The starting design is a 67-residue minibinder that lays two helices against the chi subunit of bacterial DNA polymerase III.

Target sequence: MAEIQFFHLTEGPVVATLPVLLGRSLDRGWQVVVRGTDVGRLAALDLDLWRRDDGFLPHGLAGGPHDALQPVLLTAANDLPPCDCLICIDMATATASECAATARTVLIFDGNDMQALDHARAQWKALTGQGIPASYFAQEDGRWVKKAEKI

Starting design: SDAEIARLTEQKDAAHAQYLNAADEFEQSDREDPKISRAYKKRLRKIEREHKKIVRALFRAMERKAQ

Co-folded model of the target and the binder:
């Protein structure tokens, strides 16, 4: 069933949160796309993910010779390869068609950025208005707590 | 140096390509065969260790340049 999960990030950077999501997805054998909006920030994220000592999280920045084989692909492109999980960061947009085509769609937004809040609210309204079920999670003491949903 | 960072980046990319190719070969193999599965896991750990060593050296080189 198509669904989007909104993650209201307030405690630390996205690179601190992603390893848990990526690790769980990789354990399931899933192919993951992480969609952002800026190639430079994605390149920094790519290196930061390797720098962390959180185990082995194979990933690659889009545009190399191995994109089709990457278990986690970081991209700013609108045209996505097939994936089991789509993670939108940095105010990237997910479409209703993309939500329907994946097993899991996640939108992580910076709760300390008013533009990111506005973007997340617009995405919620647009996707739920197109019939995509949505859930909203906030951080409380390092934990993700569901605060709302629309079926 | 810039040359050292470039060399280590190439080595990191080559080790990562070894992982991607190994994973692809395993996906096309008889994954349920315990001999194949055990051989793949052993190969994976070796690749992972080499990759981490290169990444650590790369970040040390980048930190030296930034000083």
């Amino acid at each position: 069933m198509a669904e989007i999960q909104f993650f209201h990030l307030t405690e630390g950077p996205v690179v601190a949160t992603l390893p848990v999501l990526l690790g769980r997805s990789l354990d399931r054998g899933w192919q993951v796309v992480v969609r952002g909006t800026d190639v430079g920030r994605l390149a920094a994220l790519d290196l930061d993910l390797w720098r962390r000592d959180d185990g082995f999280l194979p990933h690659g920045l889009a545009g190399g010779p191995h994109d089709a084989l990457q278990p986690v692909l970081l991209t700013a492109a609108n045209d996505l390869p097939p994936c089991d999980c789509l993670i939108c960061i940095d105010m990237a947009t997910a479409t209703a068609s993309e939500c329907a085509a994946t097993a899991r769609t996640v939108l992580i937004f910076d709760g300390n950025d008013m533009q990111a809040l506005d973007h997340a609210r617009a995405q919620w309204k647009a996707l739920t208005g197109q019939g995509i079920p949505a859930s909203y999670f906030a951080q409380e003491d390092g934990r993700w707590v569901k605060k709302a949903e629309k079926i | 140096s810039d040359a050292e960072i470039a060399r280590l980046t190439e080595q990191k990319d080559a080790a990562h390509a070894q992982y991607l190719n190994a994973a692809d070969e395993f996906e096309q193999s008889d994954r349920e065969d315990p001999k194949i599965s055990r051989a793949y896991k052993k190969r994976l750990r070796k690749i992972e260790r080499e990759h981490k060593k290169i990444v650590r050296a790369l970040f040390r080189a980048m930190e030296r340049k930034a000083q």

All structures and binding effects described here are computed, and none has been measured.

On the binder's first helix, H16 rests against target W50 and P58 and hydrogen-bonds to target Q70 and the backbone of target H59. Binder Y19 lies on the target's loop residues F56, P58 and P71, while binder A17, L20 and D24 together cover target H66, L69 and Q70.

On the second helix, binder E48 meets target F56, binder H51 and V55 meet target W50, and binder F59 lies across target L47 and R51. Salt bridges join binder K52 to target D53 and binder E63 to target R51. All substitutions below are in the binder, and each design is built from and compared with the best design so far.

## Design 1: Y19Q and K52N

With Y19Q and K52N, the design is expected to be a much weaker binder, and no reliable pose emerges. Glutamine removes the ring that covered target F56, P58 and P71, and neutral asparagine cannot form the salt bridge to target D53. Either loss could be responsible.

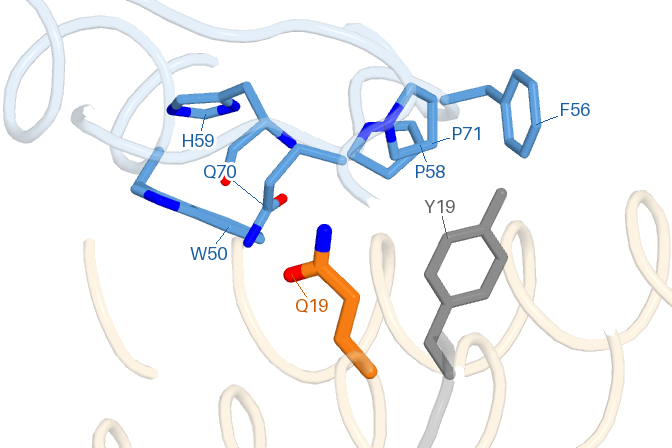
Y19Q near target F56, P58 and P71, with the old side chain in gray, the new one in orange and target residues in blue. The close-ups each come from a single predicted structure, whose polar contacts are dashed; only those that persist from model to model count as bonds in the text.

## Design 2: E63R

E63R gives a far poorer predicted binder, whose placement on the target is uncertain. The glutamate paired with target R51. Arginine reverses the charge, probably turning an attraction into a repulsion.

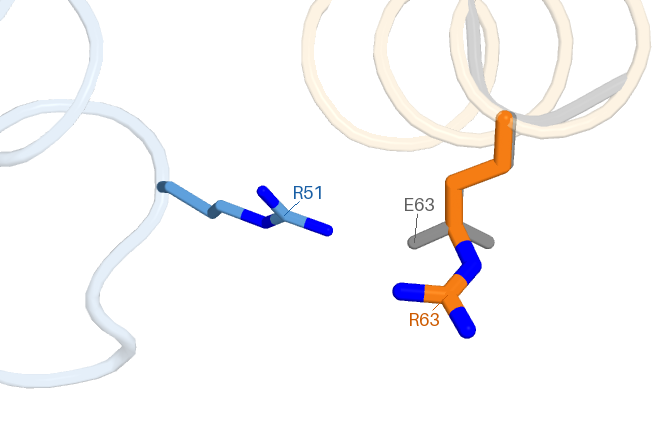
E63R beside target R51, with the variant laid onto the earlier pose.

## Design 3: A6R and A15V

The design carrying A6R and A15V is expected to be a stronger binder. Neither first-helix position keeps a steady contact with the target before or after, so the contacts do not explain the gain. Both substitutions are carried forward.

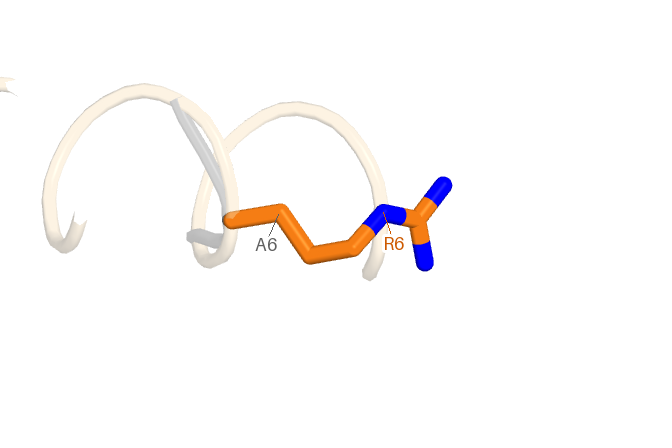
A6R, with no target residue close enough to be drawn.

## Design 4: H16R

Introducing H16R makes a much poorer predicted binder, with no dependable pose. Histidine both fitted against target W50 and P58 and hydrogen-bonded to target H59 and Q70. A long, charged arginine may be unable to satisfy these partners in the same space.

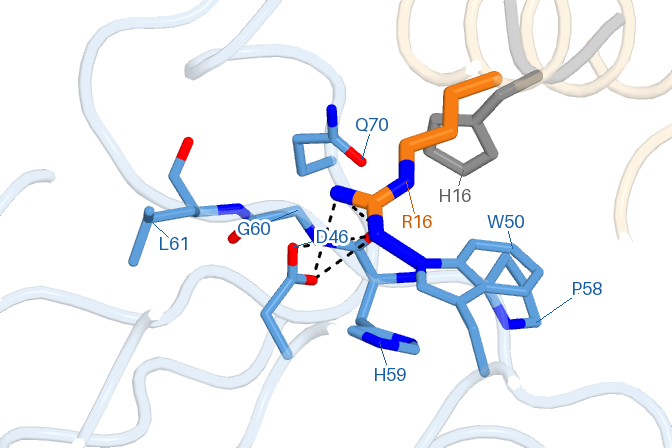
H16R among target W50, P58, H59 and Q70.

## Design 5: H16Y, Y19I and E63Y

Together, H16Y, Y19I and E63Y are expected to yield a far weaker binder. Binder Y16 retains the histidine's contacts, but I19 reaches only target F56, leaving P58 and P71. Binder Y63 has no steady contact in place of the salt bridge to target R51, and binder L20 loses target Q70. The reduced loop coverage and missing charge pair are plausible causes, though neither is isolated.

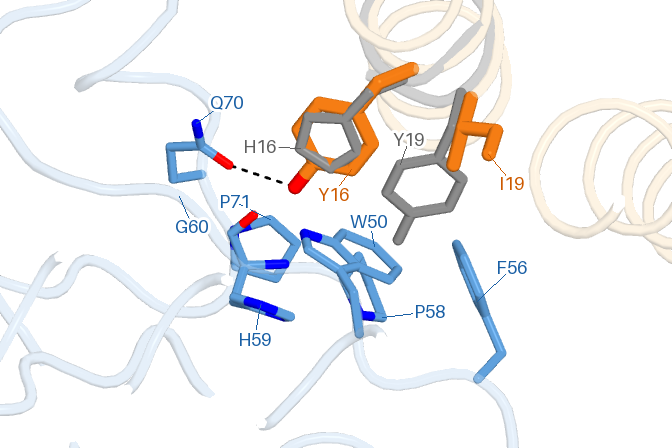
H16Y and Y19I near target W50, F56, P58, H59, Q70 and P71.

## Design 6: M62I

M62I leaves the design about as good a predicted binder as before. The second-helix methionine only grazed target L47, and isoleucine makes no steady contact. A contact between binder L44 and target F56 also disappears, suggesting that neither matters much here. The substitution is not kept.

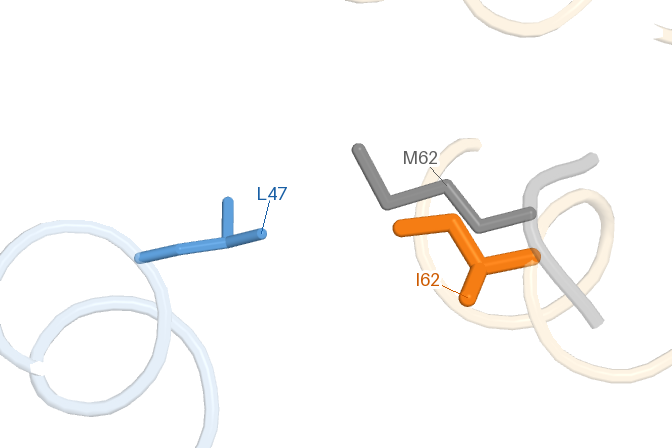
M62I near target L47.

## Design 7: L20M and E48I

The combination of L20M and E48I is a far poorer predicted binder and cannot be placed with confidence. Binder L20 fitted against target H66, L69 and Q70, and E48 against target F56. Both replacements are nonpolar, but methionine is more flexible than leucine, and isoleucine is shorter than glutamate and branches near the backbone. Either could disturb the fit.

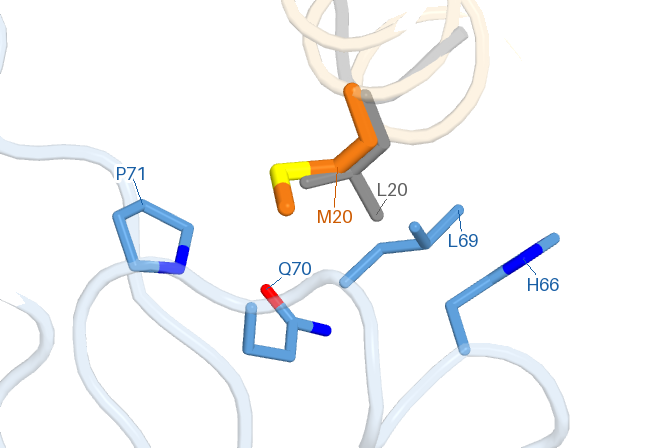
L20M near target H66, L69, Q70 and P71, with the variant laid onto the earlier pose.

## Design 8: A17L and R56Y

With A17L and R56Y, a much weaker binder is expected. Binder L17 still touches target H66, and binder position 56 has no steady contact as either residue. Elsewhere, binder D24 loses target L69 and binder L44 loses target F56. The larger leucine might alter how the first helix sits, although R56Y cannot be excluded as the cause.

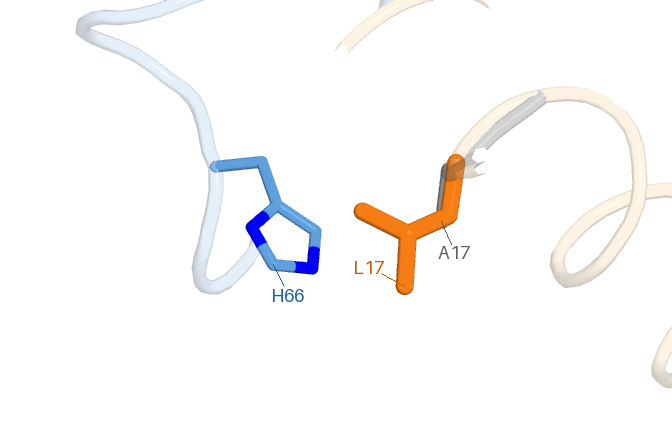
A17L beside target H66.

## Design 9: E63R

E63R, now made alongside A6R and A15V, is again a far poorer predicted binder without a reliable pose. The repeat supports the inference that a positive charge is unwelcome where the glutamate pairs with target R51.

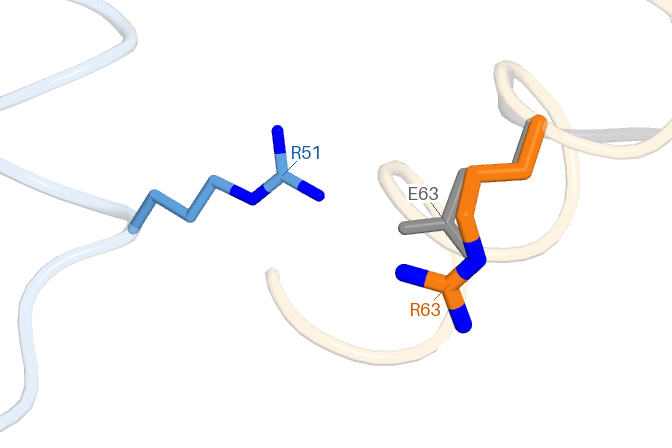
E63R and target R51, with the variant superimposed on the earlier pose.

## Design 10: E48D

The E48D design is expected to be a much weaker binder, and its pose is unresolved. Aspartate keeps the charge but is one methylene shorter. Glutamate's carbon chain lay against the ring of target F56, so reach and shape may matter more here than charge alone.

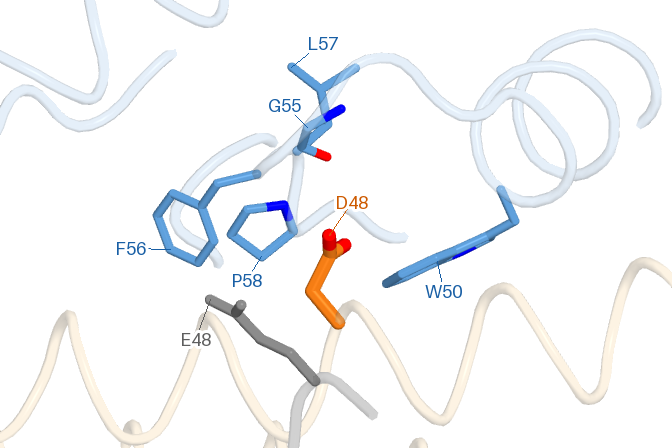
E48D near target W50, F56 and P58.

## Design 11: N21I

N21I produces a better predicted binder. Asparagine only brushed target L69, and isoleucine lightly touches target H66, while binder L44 loses target F56. A nonpolar side chain may suit this edge of the interface, but such faint contacts do not clearly account for the gain. N21I is carried forward.

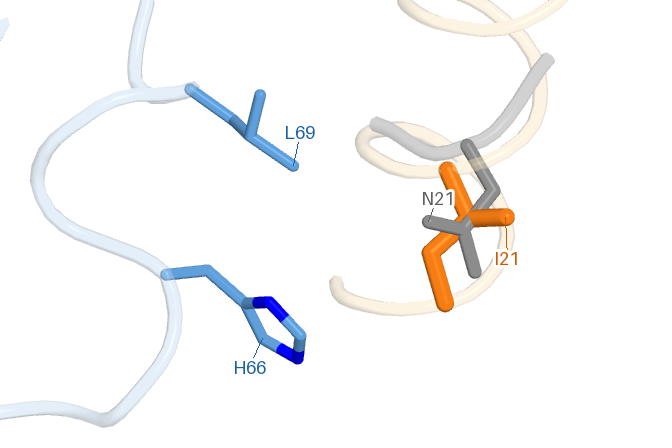
N21I near target H66 and L69.

## Design 12: V55I, F59E and M62R

Combining V55I, F59E and M62R is expected to give a far weaker binder, for which no trustworthy pose is found. Binder V55 sat on target W50, F59 covered target L47 and R51, and M62 grazed target L47. Two charges now replace nonpolar groups near that leucine, and isoleucine adds bulk at the tryptophan. Any of these could be costly.

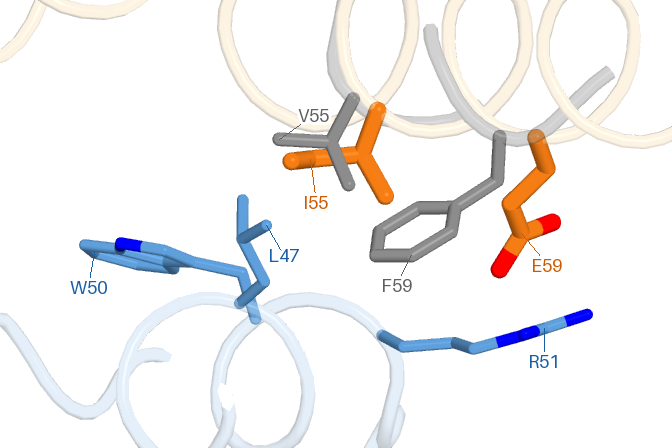
F59E and V55I near target L47, W50 and R51, with the variant laid onto the earlier pose.

## Design 13: E48H

A much poorer predicted binder results from E48H. Histidine lies against target F56 just as glutamate did, so the contacts leave the decline unexplained. Merely touching that ring appears insufficient, and glutamate's particular combination of length, flexibility and charge may be needed.

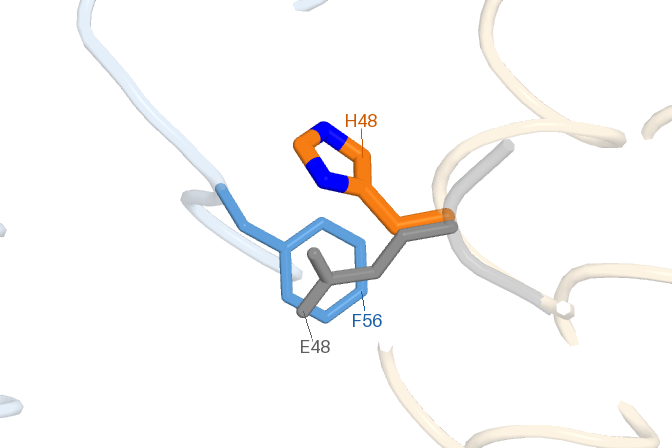
E48H beside target F56.

## Design 14: L20N and H51W

The design with L20N and H51W is expected to be a much weaker binder and has no well-defined pose. Asparagine puts a polar amide where leucine met target H66, L69 and Q70. Tryptophan puts a larger ring system where histidine met target W50. Lost nonpolar contact and crowding are both possible explanations.

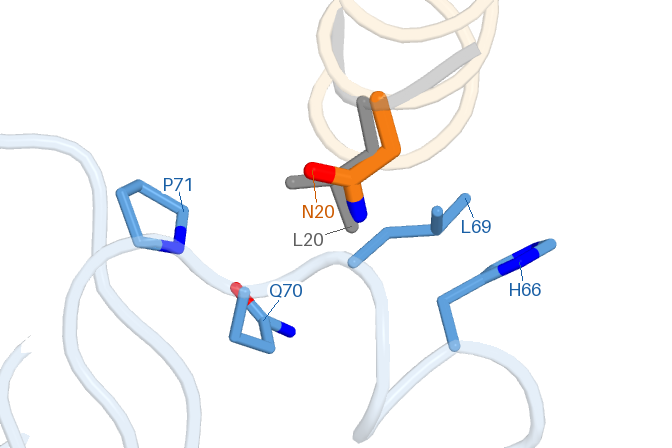
L20N near target H66, L69, Q70 and P71, with the variant laid onto the earlier pose.

## Design 15: E48D

Made in the presence of N21I, E48D once more gives a far poorer predicted binder. This time the aspartate does contact target F56, but the binder shifts its pose. The shorter side chain may be unable to reach the ring from the original placement.

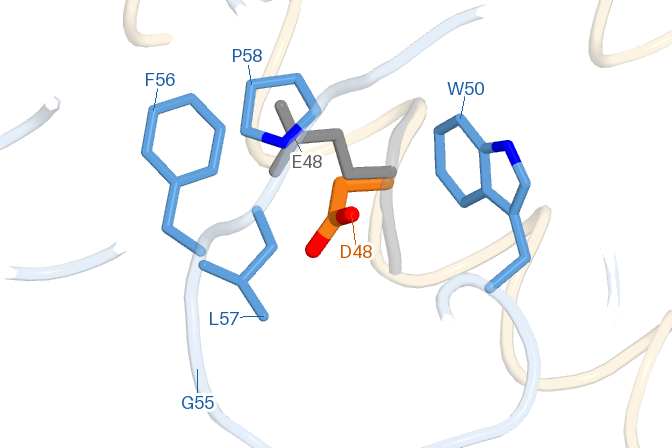
E48D near target W50, F56 and P58, with the old binder laid onto the new pose.

## Design 16: H16N, A22V and F59V

With H16N, A22V and F59V, the design is expected to be a stronger binder. Binder N16 keeps the contact with target W50 and the hydrogen bonds to target Q70 and the H59 backbone. It gives up target P58, which binder L20 now touches. Binder V59 still meets target L47 and R51, and position 22 remains without steady contact.

Binder K12 gains a salt bridge to target D46, although the like-charged binder D13 also comes close to it. Binder L20 loses target H66, and binder D24 loses target L69. Smaller side chains at 16 and 59 may let the helices settle differently, but no single substitution can be credited. All three are carried forward.

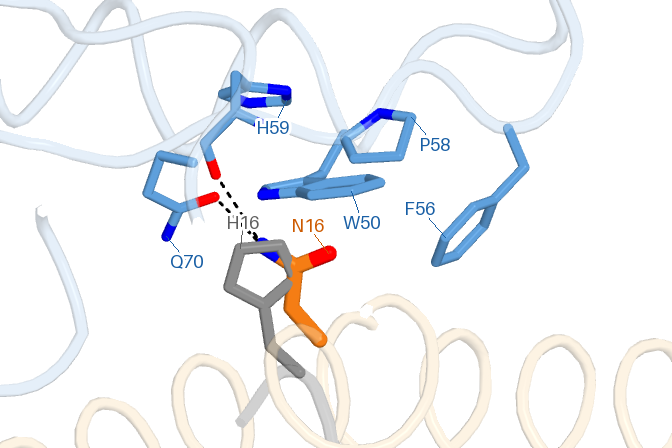
H16N among target W50, F56, P58, H59 and Q70.

## Design 17: A17Q

A17Q makes the design a much poorer predicted binder. Glutamine still touches target H66, and new contacts join binder I21, D24 and K52 to target H66, L69 and the D54 backbone, respectively. However, binder N16 loses target W50, binder L20 loses target P58, and binder D13 moves away from target D46. The longer side chain may tilt the first helix off the center of the site.

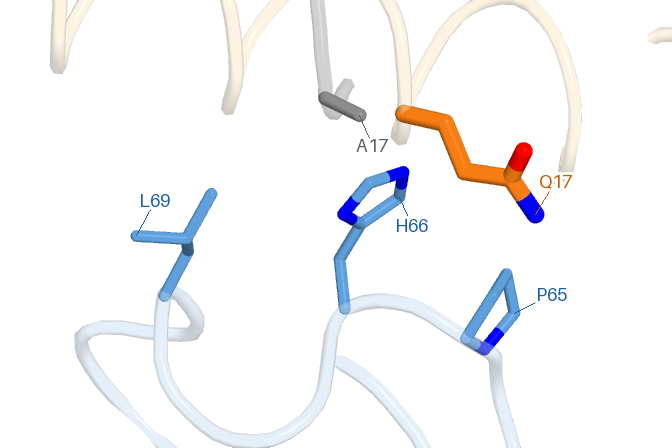
A17Q near target P65, H66 and L69.

## Design 18: A17G

The A17G design is expected to be a weaker binder. Glycine scarcely reaches target H66, which binder L20 and I21 now contact, and binder D24 regains target L69. Binder N16 loses both target W50 and its hydrogen bond to target Q70. Alanine's methyl group may be a well-sized spacer, and glycine also tends to destabilize helices.

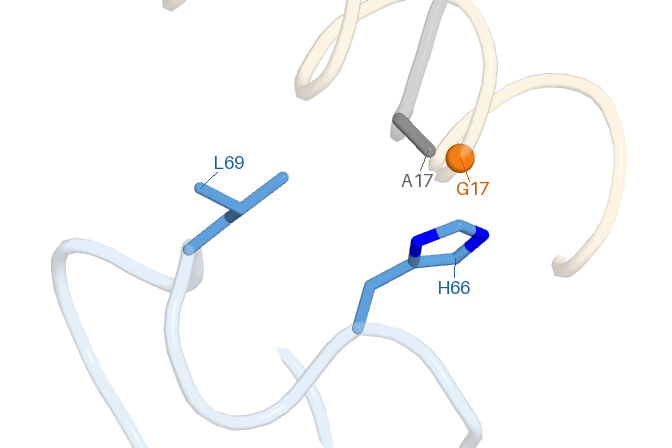
A17G near target H66 and L69.

## Design 19: K12V and Y19W

K12V with Y19W gives a far poorer predicted binder. Valine removes the salt bridge to target D46, while tryptophan keeps the tyrosine's contacts with target F56 and P58. Binder L20 and D24 regain target H66 and L69, respectively, but binder N16 loses target W50 and its bond to target Q70. Either the missing charge or the larger ring could be responsible.

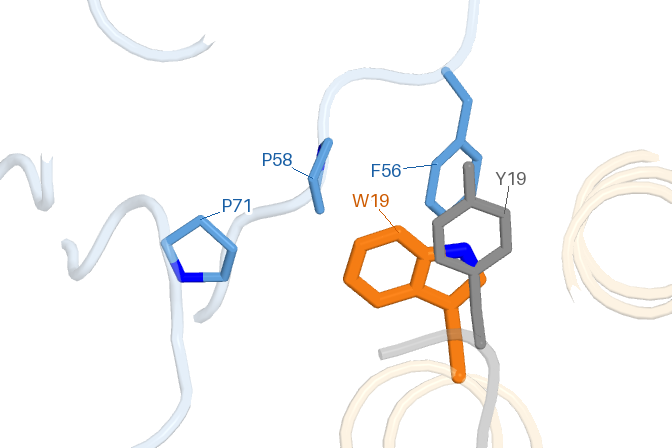
Y19W near target F56, P58 and P71.

## The resulting design and its interface

Design 16 is the best overall, carrying A6R, A15V, H16N, N21I, A22V and F59V. It is expected to be a much stronger binder than the starting design, and its interface is predicted with confidence.

Final design: SDAEIRRLTEQKDAVNAQYLIVADEFEQSDREDPKISRAYKKRLRKIEREHKKIVRALVRAMERKAQ

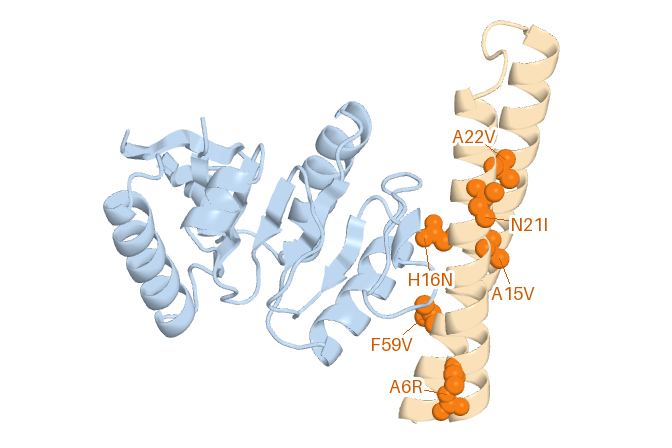
The whole final complex, with the target in pale blue, the binder in pale orange and side chains that differ from the start as orange spheres.

On the first helix, the predictions favor a compact polar residue at binder position 16, touching target W50 and hydrogen-bonding to target Q70 and the H59 backbone. They favor alanine at 17 against target H66, tyrosine at 19 over target F56 and P58, and leucine at 20 against target P58, L69, Q70 and P71. Isoleucine is preferred to asparagine at 21, where it ends up on target L69. The preferences at 19 and 20 rest only on combined substitutions.

On the second helix, they favor glutamate at binder position 48 against target F56. The best design also sets H51 and V55 on target W50, and nonpolar L58, V59 and M62 around target L47. Binder K12 and K52 supply positive partners for target D46 and D53.

The predictions argue against arginine at binder position 16, a larger or smaller residue at 17, and aspartate or histidine at 48. Arginine at 63 is also disfavored, although the E63 salt bridge to target R51 is not among the final contacts. Overall, they favor closely sized side chains around target W50, F56 and P58, with complementary charges at the edges.